Supplementary Note: Substitutions in a nanobody directed at a nucleotidyltransferase domain-containing protein

The target is a polymerase beta nucleotidyltransferase domain-containing protein from Bacillota, and the binder is a nanobody.

Target sequence, numbered sequentially from its first residue: MVGMEVQFDPVRARETWRRRAARKAEEEQGLREAALARARIIAARLKKDYGVKRVYLYGSLAWGRFDEHSDIDLFAVGFPRSANYWAALAAMEHLAVPFPLQIILAETAHPSLRQRVEREGVPL

Starting nanobody, numbered the same way: QVQLQESGGGLVQAGGSLRLSCAASGRTSSIYGMGWFRQAPGKEREFVAAIRWSDGSTKYVDSVKGRFTISRDNSKNTVYLEMNSLKPEDTAVYYCGALVPLITGYGTIIDRLYWGQGTQVTVSS

Structure prediction before any mutation:
Amino acid sequence: MVGMEVQFDPVRARETWRRRAARKAEEEQGLREAALARARIIAARLKKDYGVKRVYLYGSLAWGRFDEHSDIDLFAVGFPRSANYWAALAAMEHLAVPFPLQIILAETAHPSLRQRVEREGVPL
Amino acid sequence: QVQLQESGGGLVQAGGSLRLSCAASGRTSSIYGMGWFRQAPGKEREFVAAIRWSDGSTKYVDSVKGRFTISRDNSKNTVYLEMNSLKPEDTAVYYCGALVPLITGYGTIIDRLYWGQGTQVTVSS
Repeated sequence: MVGMEVQFDPVRARETWRRRAARKAEEEQGLREAALARARIIAARLKKDYGVKRVYLYGSLAWGRFDEHSDIDLFAVGFPRSANYWAALAAMEHLAVPFPLQIILAETAHPSLRQRVEREGVPL
Repeated sequence: QVQLQESGGGLVQAGGSLRLSCAASGRTSSIYGMGWFRQAPGKEREFVAAIRWSDGSTKYVDSVKGRFTISRDNSKNTVYLEMNSLKPEDTAVYYCGALVPLITGYGTIIDRLYWGQGTQVTVSS
């Protein structure tokens, strides 16, 4: 029951908020860089080991804010019928850890989505 | 959500046989394929076999062709892996996997793998 008063100081409150925002932005930049590095490795492996023709990045990693709730979103063009899709999915999910991975296959996507990703996606 | 329960692992001598089972529960109506992977200590998880729901087609890794058979019980959402002529190199934890389509935002569909907890298979020489 000590009579300690907590005085509101708007200058210190603003400085505290700015420090939190700076740390958050730094953390998100680190997450983004880690996710992009993994996305590049995954795209290379899909092309080399599974015969995929092109890979695009889309979603928050391509155009938005990437944070701890974000996924790596990839669009794969030209996944051959002869390739082992099961093996590819399992291997790419492993390479993406700790990030969740979502891969859309152009061959099963609606044509309007494919056109949009080829226009607006980031080629890897 | 899909939950997968493997069973049937154990210790067997080289040349022996085992039958693994994997039962799916939860939102199983959307499963369109199930399969088996394996992981030996210090190695990557390796594809073993898969079966597609729509047409029953199967796929195997080359090292198990002719020795392993994947099959499905249509009435139970259960898959089996019959393993014959087992070799010490088949020693691993065997994981059941199920492919489920997920609708992401904006009408896109991706495939997600759900995993069981694994069952140990040990083949002694």

The structures and the changes in binding described here are computational predictions, and none of them was observed in an experiment.

The first mutant carried one substitution, Ile110→Asp, and the starting nanobody served as the reference. Ile110 lies in CDR3, where its side chain rested against Gln102 and Ile104 on a strand of the target. The substitution was predicted to impair binding severely. The model could not place the mutant reliably, so no new contacts can be described. A plausible reason is that a charged carboxylate is poorly suited to a site lined partly by the greasy side chain of target Ile104. The reference was unchanged.

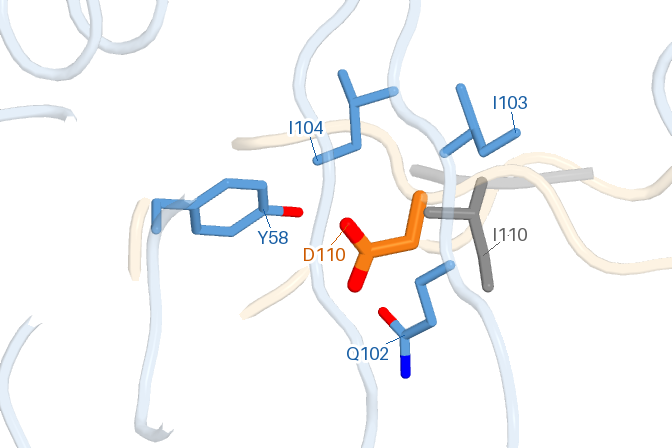
Close-up of Ile110→Asp, with the old side chain in gray, the new one in orange and target residues Tyr58, Gln102, Ile103 and Ile104 in blue. Each close-up shows one of several predicted models, with close polar atoms joined by dashes; the discussion ignores those that don't recur across predictions.

The next mutant combined Gly33→Ala in CDR1 with Leu99→Tyr in CDR3. Both positions face target Trp86, a helical residue: Gly33 only grazed it, whereas Leu99 packed firmly against it. The pair underperformed the reference in silico. Again the predicted placement was too uncertain to yield contacts. Both new side chains are larger than the ones they replaced, so crowding around Trp86 is possible, but this mutant cannot say which substitution was responsible. Neither was kept.

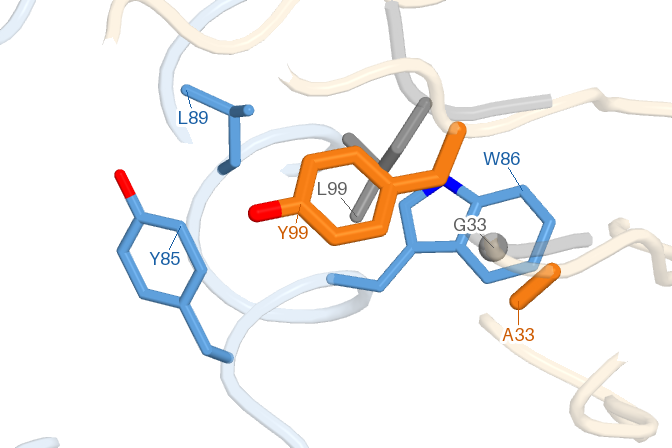
Close-up of Leu99→Tyr and Gly33→Ala, with target residues Tyr85, Trp86 and Leu89.

Ile109→Thr was then tested alone. Ile109, also in CDR3, made only a marginal contact with target Ile104. Predicted affinity rose by a large margin, and Thr109 was carried forward into a new reference. The new threonine had no lasting contact with the target. Elsewhere, the framework residue Trp115 gained a hydrogen bond to target Glu93. The contacts at position 109 do not explain so large a gain; a polar side chain may simply be more comfortable than isoleucine where there is little target surface to cover.

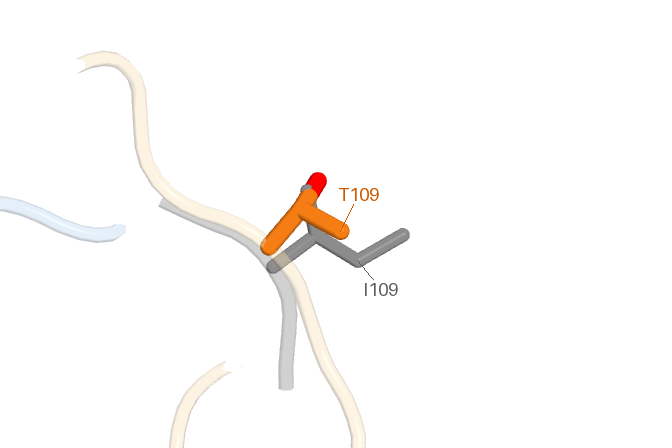
Close-up of Ile109→Thr, where no target residue is close enough to be drawn.

Lys59→Gln and Asp111→Leu were introduced together. Lys59, in CDR2, lay against target Asn84, while Asp111, in CDR3, both packed against target Tyr85 and hydrogen-bonded to it. The modelled interface deteriorated. Gln59 touched Asn84 and Trp86 only lightly, and Leu111 made slight contact with Tyr85 and Leu89. Leucine's side chain cannot form a hydrogen bond, which may account for part of the loss, although the change at position 59 was not separated from it. The reference stayed as it was.

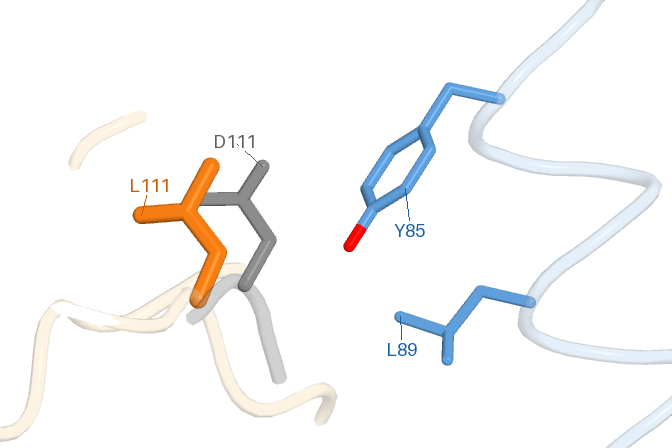
Close-up of Asp111→Leu, with target residues Tyr85 and Leu89.

Gly33→Glu returned to the CDR1 glycine that grazed Trp86, this time as a single substitution. It was expected to hurt binding badly. Glu33 did pack against Trp86, and the framework residue Glu44 formed a salt bridge with target Arg45, while Phe37 gained packing on Ala87. Against this, Lys59 lost its packing on Asn84 and Trp115 its hydrogen bond to Glu93. Glycine has no side chain, so the likeliest reading is that the added bulk disturbed neighbouring contacts more than it contributed. Gly33 was retained.

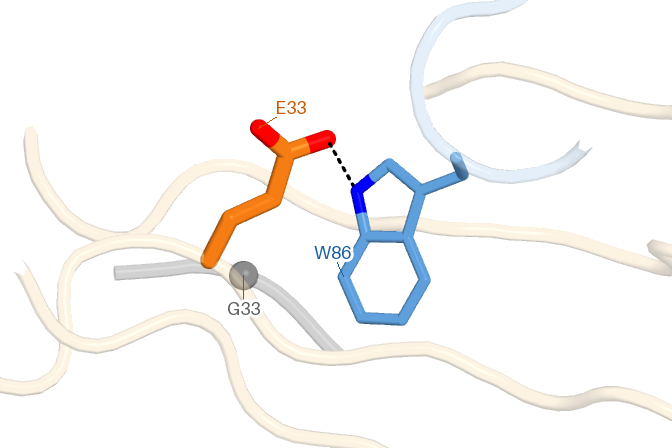
Close-up of Gly33→Glu, with target residue Trp86.

Three substitutions came next: Tyr32→Lys in CDR1, and Thr104→Asn and Ile110→Ser in CDR3. Tyr32 had no stable contact with the target, Thr104 lightly touched Gln102 and Ile104, and Ile110 packed on those same two residues. The mutant outperformed the reference in silico, and all three substitutions were carried forward. Ser110 hydrogen-bonded to Gln102 while still packing on it, Asn104 reached lightly to Tyr58 as well, and Lys32 remained free of the target. The backbone of Leu113 gained a hydrogen bond to Glu93, while the one from Trp115 was lost. A small hydroxyl side chain suits the polar Gln102, which may have helped, but the gain belongs to the three changes jointly.

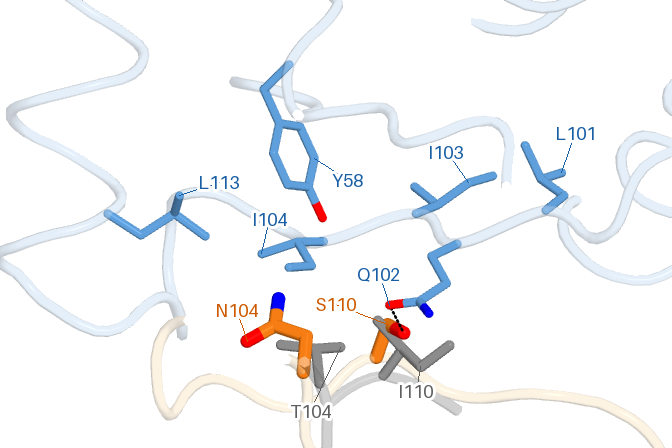
Close-up of Ile110→Ser and Thr104→Asn, with target residues Tyr58, Leu101, Gln102, Ile103, Ile104 and Leu113.

The following mutant joined Gly33→Trp, Arg52→Leu in CDR2 and Leu113→Asp in CDR3. Gly33 and Arg52 each brushed Trp86. Leu113 was more deeply engaged, packing on Trp86, Leu89 and Ala90 of the target while its backbone hydrogen-bonded to Glu93. Predicted affinity fell sharply, and the mutant had no dependable placement from which to read contacts. An aspartate at position 113 would put a negative charge among nonpolar side chains and near the like-charged Glu93, a probable handicap, though the other two changes may have contributed. None was adopted.

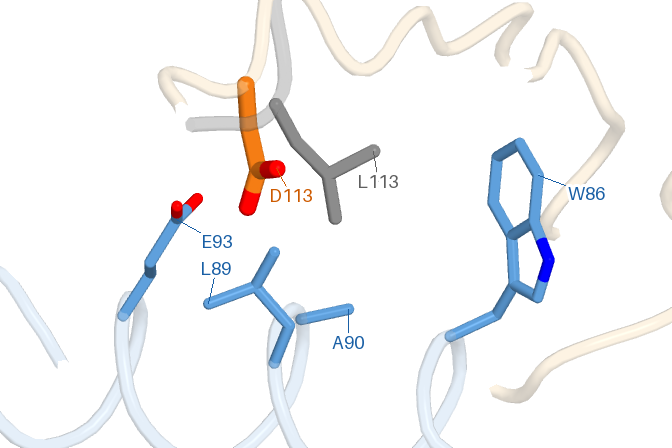
Close-up of Leu113→Asp, with the mutant laid onto the pose of the earlier design and target residues Trp86, Leu89, Ala90 and Glu93 shown.

Arg52→Glu was paired with Thr108→Ser. Arg52 still only brushed Trp86, and Thr108, in CDR3, packed on Ile104 and Leu113 of the target. The modelled interface improved, so Glu52 and Ser108 entered the reference. Glu52 now packed on Trp86 and hydrogen-bonded to it, whereas Ser108 kept Ile104 but gave up Leu113. The firmer engagement of Trp86 by Glu52 is the more obvious source of the gain, although the two substitutions were never tested apart. In this new reference, Asn104 also hydrogen-bonded to Tyr58.

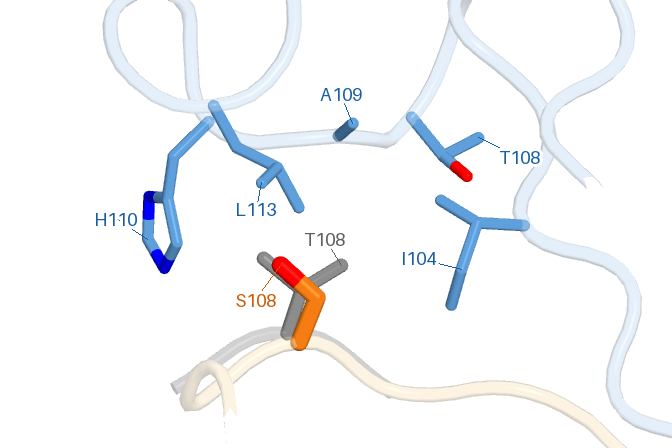
Close-up of Thr108→Ser, with target residues Ile104, Thr108, Ala109, His110 and Leu113.

Lys59→Arg and Leu113→Lys followed. Lys59 by now made only light contact with Ala83 and Asn84, and Leu113 retained its nonpolar packing and its backbone hydrogen bond to Glu93. This mutant was predicted to bind far less well than the reference. Arg59 packed on Asn84, and its side chain hydrogen-bonded to the backbone of Ser82. Lys113 formed a salt bridge with Glu93 and packed on it and on Leu89, but lost Trp86 and Ala90. The salt bridge evidently did not compensate, perhaps because a charged side chain is a poor substitute for leucine against a nonpolar surface. The reference stood.

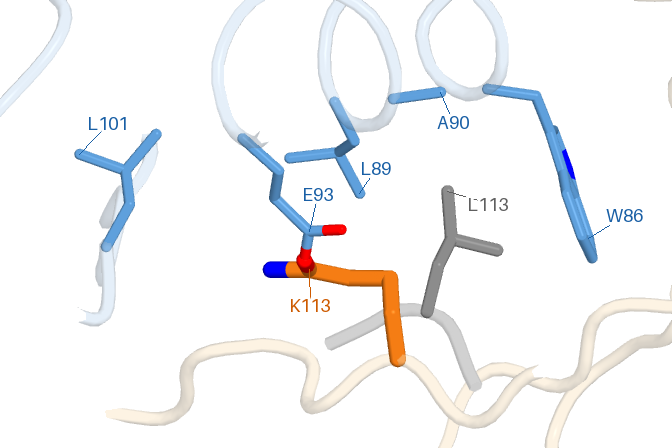
Close-up of Leu113→Lys, with target residues Trp86, Leu89, Ala90, Glu93 and Leu101.

Gly97→Tyr and Leu113→Tyr placed two aromatic residues in CDR3. Gly97 had touched Trp86 only faintly; Leu113 was the nonpolar contact already described. Together they were expected to hurt binding greatly. Tyr97 packed on Ala90, and Tyr113 packed on Leu89, Ala90 and Glu93, with its side chain hydrogen-bonded to the backbone of Leu89. Asp111 gained packing on Leu89, and Trp115 a hydrogen bond to Glu93. However, Tyr113 no longer met Trp86, Phe37 lost its packing there and Glu52 its hydrogen bond. The added bulk probably displaced the contacts around Trp86. Both changes were dropped.

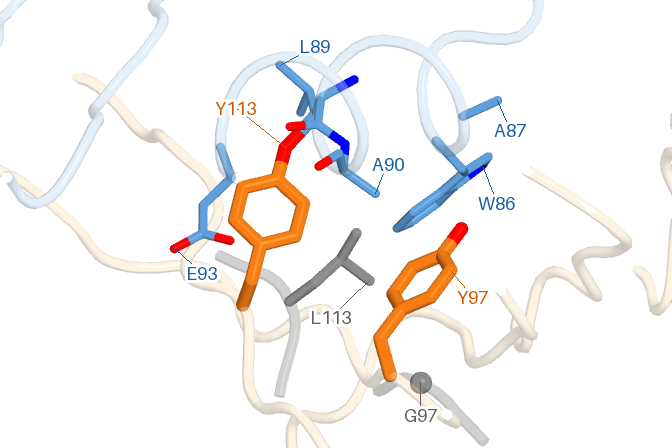
Close-up of Leu113→Tyr and Gly97→Tyr, with target residues Trp86, Ala87, Leu89, Ala90 and Glu93.

Ser29→Asp altered a CDR1 residue with no stable contact to the target. Predicted affinity was essentially unchanged. Asp29 made no lasting contact either, which fits a position away from the interface. Ser29 was kept.

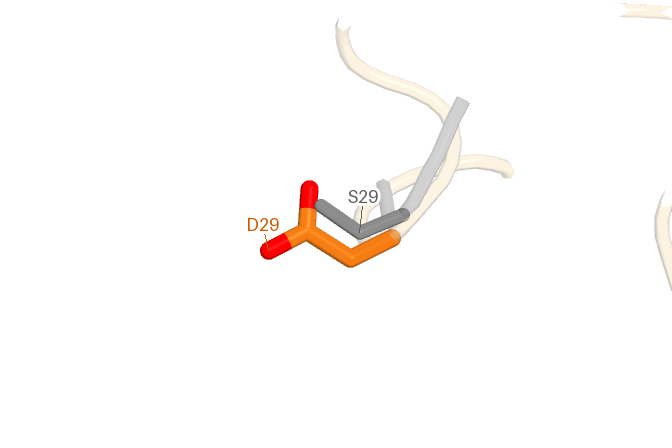
Close-up of Ser29→Asp, where no target residue is close enough to be drawn.

Ser110→Thr and Arg112→Tyr were combined in CDR3. Ser110 packed on Gln102 and hydrogen-bonded to it; Arg112 lightly touched Leu89 and Glu93. The mutant underperformed the reference by a wide margin, without a reliable placement. Threonine keeps the hydroxyl group, so the loss cannot be put down to missing polarity; its extra methyl group or the tyrosine could be at fault, and the prediction does not distinguish them. The reference was unchanged.

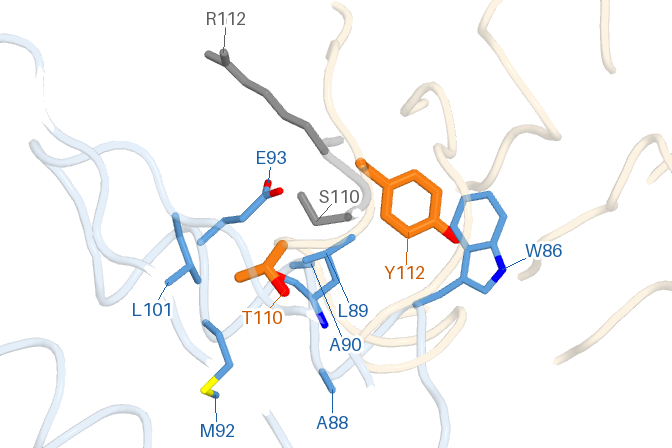
Close-up of Ser110→Thr and Arg112→Tyr, with the mutant laid onto the pose of the earlier design and target residues Trp86, Ala88, Leu89, Ala90, Met92, Glu93 and Leu101 shown.

Asn104→Gln and Ser110→Leu changed two polar CDR3 residues, Asn104 being hydrogen-bonded to Tyr58 and Ser110 to Gln102. Predicted affinity fell. Gln104 touched Gln102 and Ile104 only weakly, and Leu110 packed on the same pair. Both original hydrogen bonds were gone, as were Tyr106's packing on Tyr58 and the backbone hydrogen bond from Leu113 to Glu93. The lost polar pairing probably outweighed the extra nonpolar contact. Asn104 and Ser110 remained.

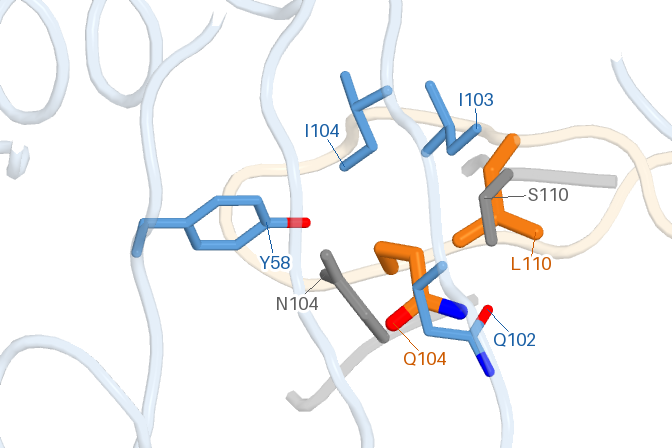
Close-up of Ser110→Leu and Asn104→Gln, with target residues Tyr58, Gln102, Ile103 and Ile104.

Leu99→Tyr, seen earlier beside Gly33→Ala, was now tested alone. Leu99 packed on Trp86. The substitution was predicted to impair binding, so it is unfavorable in its own right. Tyr99 packed on Trp86 and Leu89, its side chain hydrogen-bonded to the backbone of Trp86, Lys32 gained packing on Trp86 and Leu113 on Glu93. Yet Phe37, Phe47 and Leu113 all lost their packing on Trp86, presumably because the larger ring disturbed that cluster. Leu99 was retained.

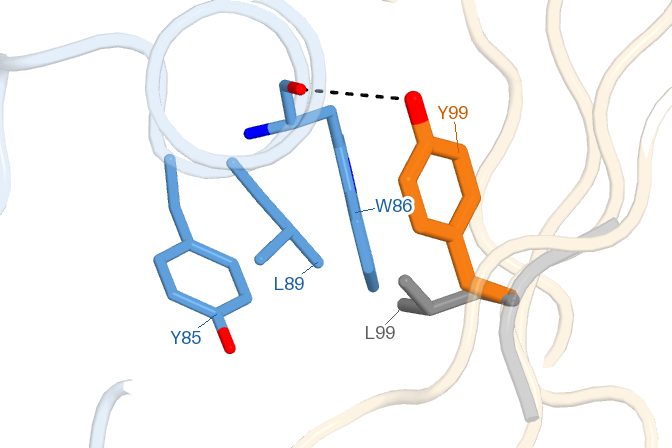
Close-up of Leu99→Tyr, with target residues Tyr85, Trp86 and Leu89.

Gly33→Glu reappeared with Ile51→Phe in CDR2 and Asp111→Ser. Gly33 and Ile51 each lightly touched Trp86, and Asp111 packed on Tyr85 and hydrogen-bonded to it. The modelled interface deteriorated markedly. Glu33 packed on and hydrogen-bonded to Trp86, but Glu52 lost its own hydrogen bond there. Phe51 had no stable contact, Ser111 kept only the packing on Tyr85, and Leu113's backbone hydrogen bond disappeared, although Ser110 gained packing on Ile104. Two acidic side chains competing for Trp86 may be part of the problem. The reference held.

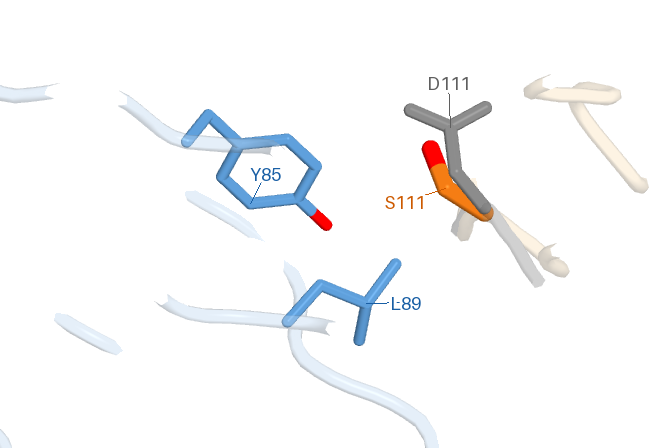
Close-up of Asp111→Ser, with target residues Tyr85 and Leu89.

Gly33→Leu tried a nonpolar side chain alone at the same CDR1 glycine. It was expected to hurt binding severely. Leu33 packed on Trp86, Phe37 on Ala87 and Leu113 on Glu93, and Trp115 hydrogen-bonded to Glu93, but the hydrogen bonds from Glu52 to Trp86 and from Leu113's backbone to Glu93 were lost. Since leucine is uncharged, charge alone cannot explain the trouble at position 33; bulk is the likelier cause. Gly33 stayed.

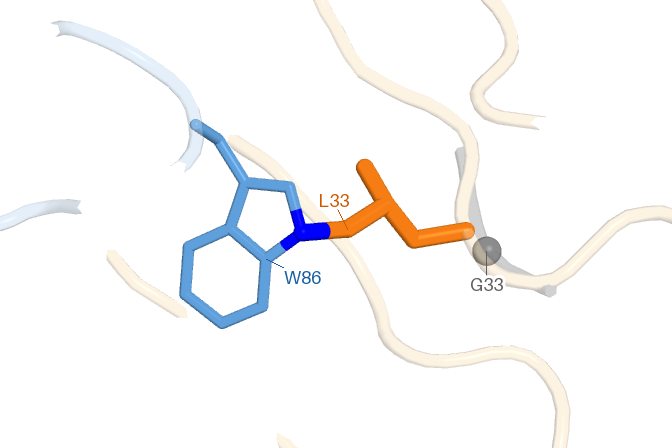
Close-up of Gly33→Leu, with target residue Trp86.

Gly33→Phe, Ala50→Leu and Tyr106→Ile were made together. Besides the light touch of Gly33, Ala50 in CDR2 packed on Trp86, and Tyr106 in CDR3 packed on Tyr58, Gly59, Trp63 and Leu113 of the target. Predicted affinity dropped steeply. Phe33 and Leu50 both packed on Trp86, while Ile106 kept Tyr58 and Leu113 but lost Gly59 and Trp63. Phe37 gained Ala87 and Leu113 gained Glu93, yet the hydrogen bonds of Glu52 and of Leu113's backbone vanished. Isoleucine lacks the aromatic ring that covered more of this surface, but the three effects cannot be separated. No change was adopted.

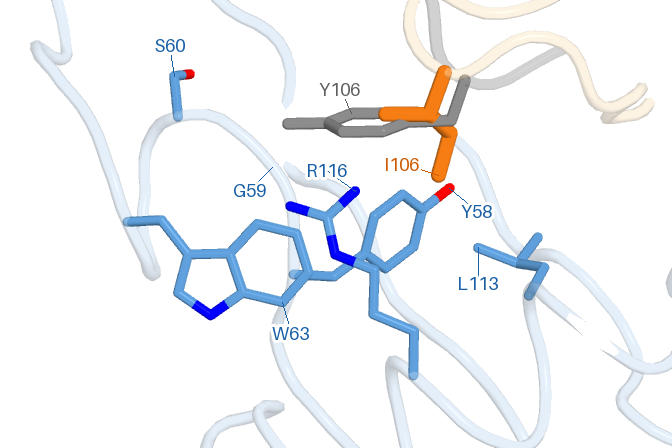
Close-up of Tyr106→Ile, with target residues Tyr58, Gly59, Ser60, Trp63, Leu113 and Arg116.

Tyr106→Pro, Gly107→Asp and Arg112→Leu altered CDR3 at three points. Tyr106 made the broad contact just described, Gly107 grazed His110 and Arg112 lightly touched Leu89 and Glu93. The mutant underperformed the reference in silico. Pro106 and Leu112 had no stable contacts, Asp107 packed on His110, and Leu113's backbone hydrogen bond to Glu93 was lost. Losing the large aromatic side chain of Tyr106 is the most visible deficit, though not an isolated one. The reference was unchanged.

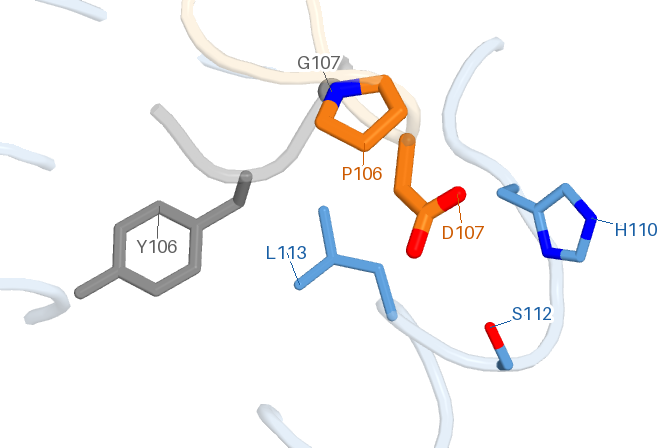
Close-up of Tyr106→Pro and Gly107→Asp, with the old binder laid onto the new pose and target residues His110, Ser112 and Leu113 shown.

The best design overall was therefore the reference carrying Lys32, Glu52, Asn104, Ser108, Thr109 and Ser110, which was predicted to bind far better than the starting nanobody.

Sequence of the best design: QVQLQESGGGLVQAGGSLRLSCAASGRTSSIKGMGWFRQAPGKEREFVAAIEWSDGSTKYVDSVKGRFTISRDNSKNTVYLEMNSLKPEDTAVYYCGALVPLINGYGSTSDRLYWGQGTQVTVSS

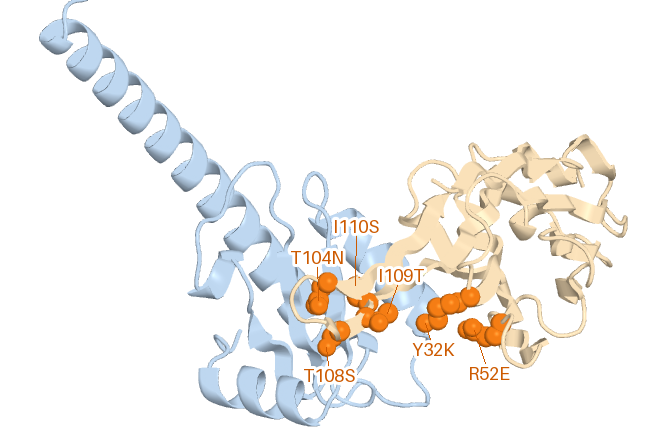
The whole final complex, with the target in pale blue, the binder in pale orange and the side chains that differ from the start as orange spheres.

Taken together, the predictions favor a binder that surrounds target Trp86 with compact, mostly nonpolar side chains. Leu99, Ala50, Phe37 and Phe47 do this in the best design, and Leu99 should not become tyrosine. Leu113 also covers Leu89 and Ala90; aspartate, lysine and tyrosine there all accompanied large predicted losses, though always alongside other changes. Position 33 should stay glycine: glutamate and leucine each failed alone, and every mutant with a side chain there fared worse. Glu52 appears useful beside Trp86, with the caveat that it arrived together with Ser108.

Around the target's Gln102 strand and Tyr58, small polar side chains are favored: Ser110 for Gln102 and Asn104 for Tyr58. Aspartate was strongly unfavorable in place of the original Ile110, while threonine and leucine at 110 did poorly only in combinations. Asp111 is best kept for its hydrogen bond to Tyr85, and Tyr106 for its broad aromatic contact with Tyr58, Gly59 and Trp63, although neither was tested in isolation. Thr109 is favored over isoleucine for reasons the contacts do not reveal. What to avoid is bulk near Trp86, charge in place of Leu113, and any new contact bought by giving up those already made.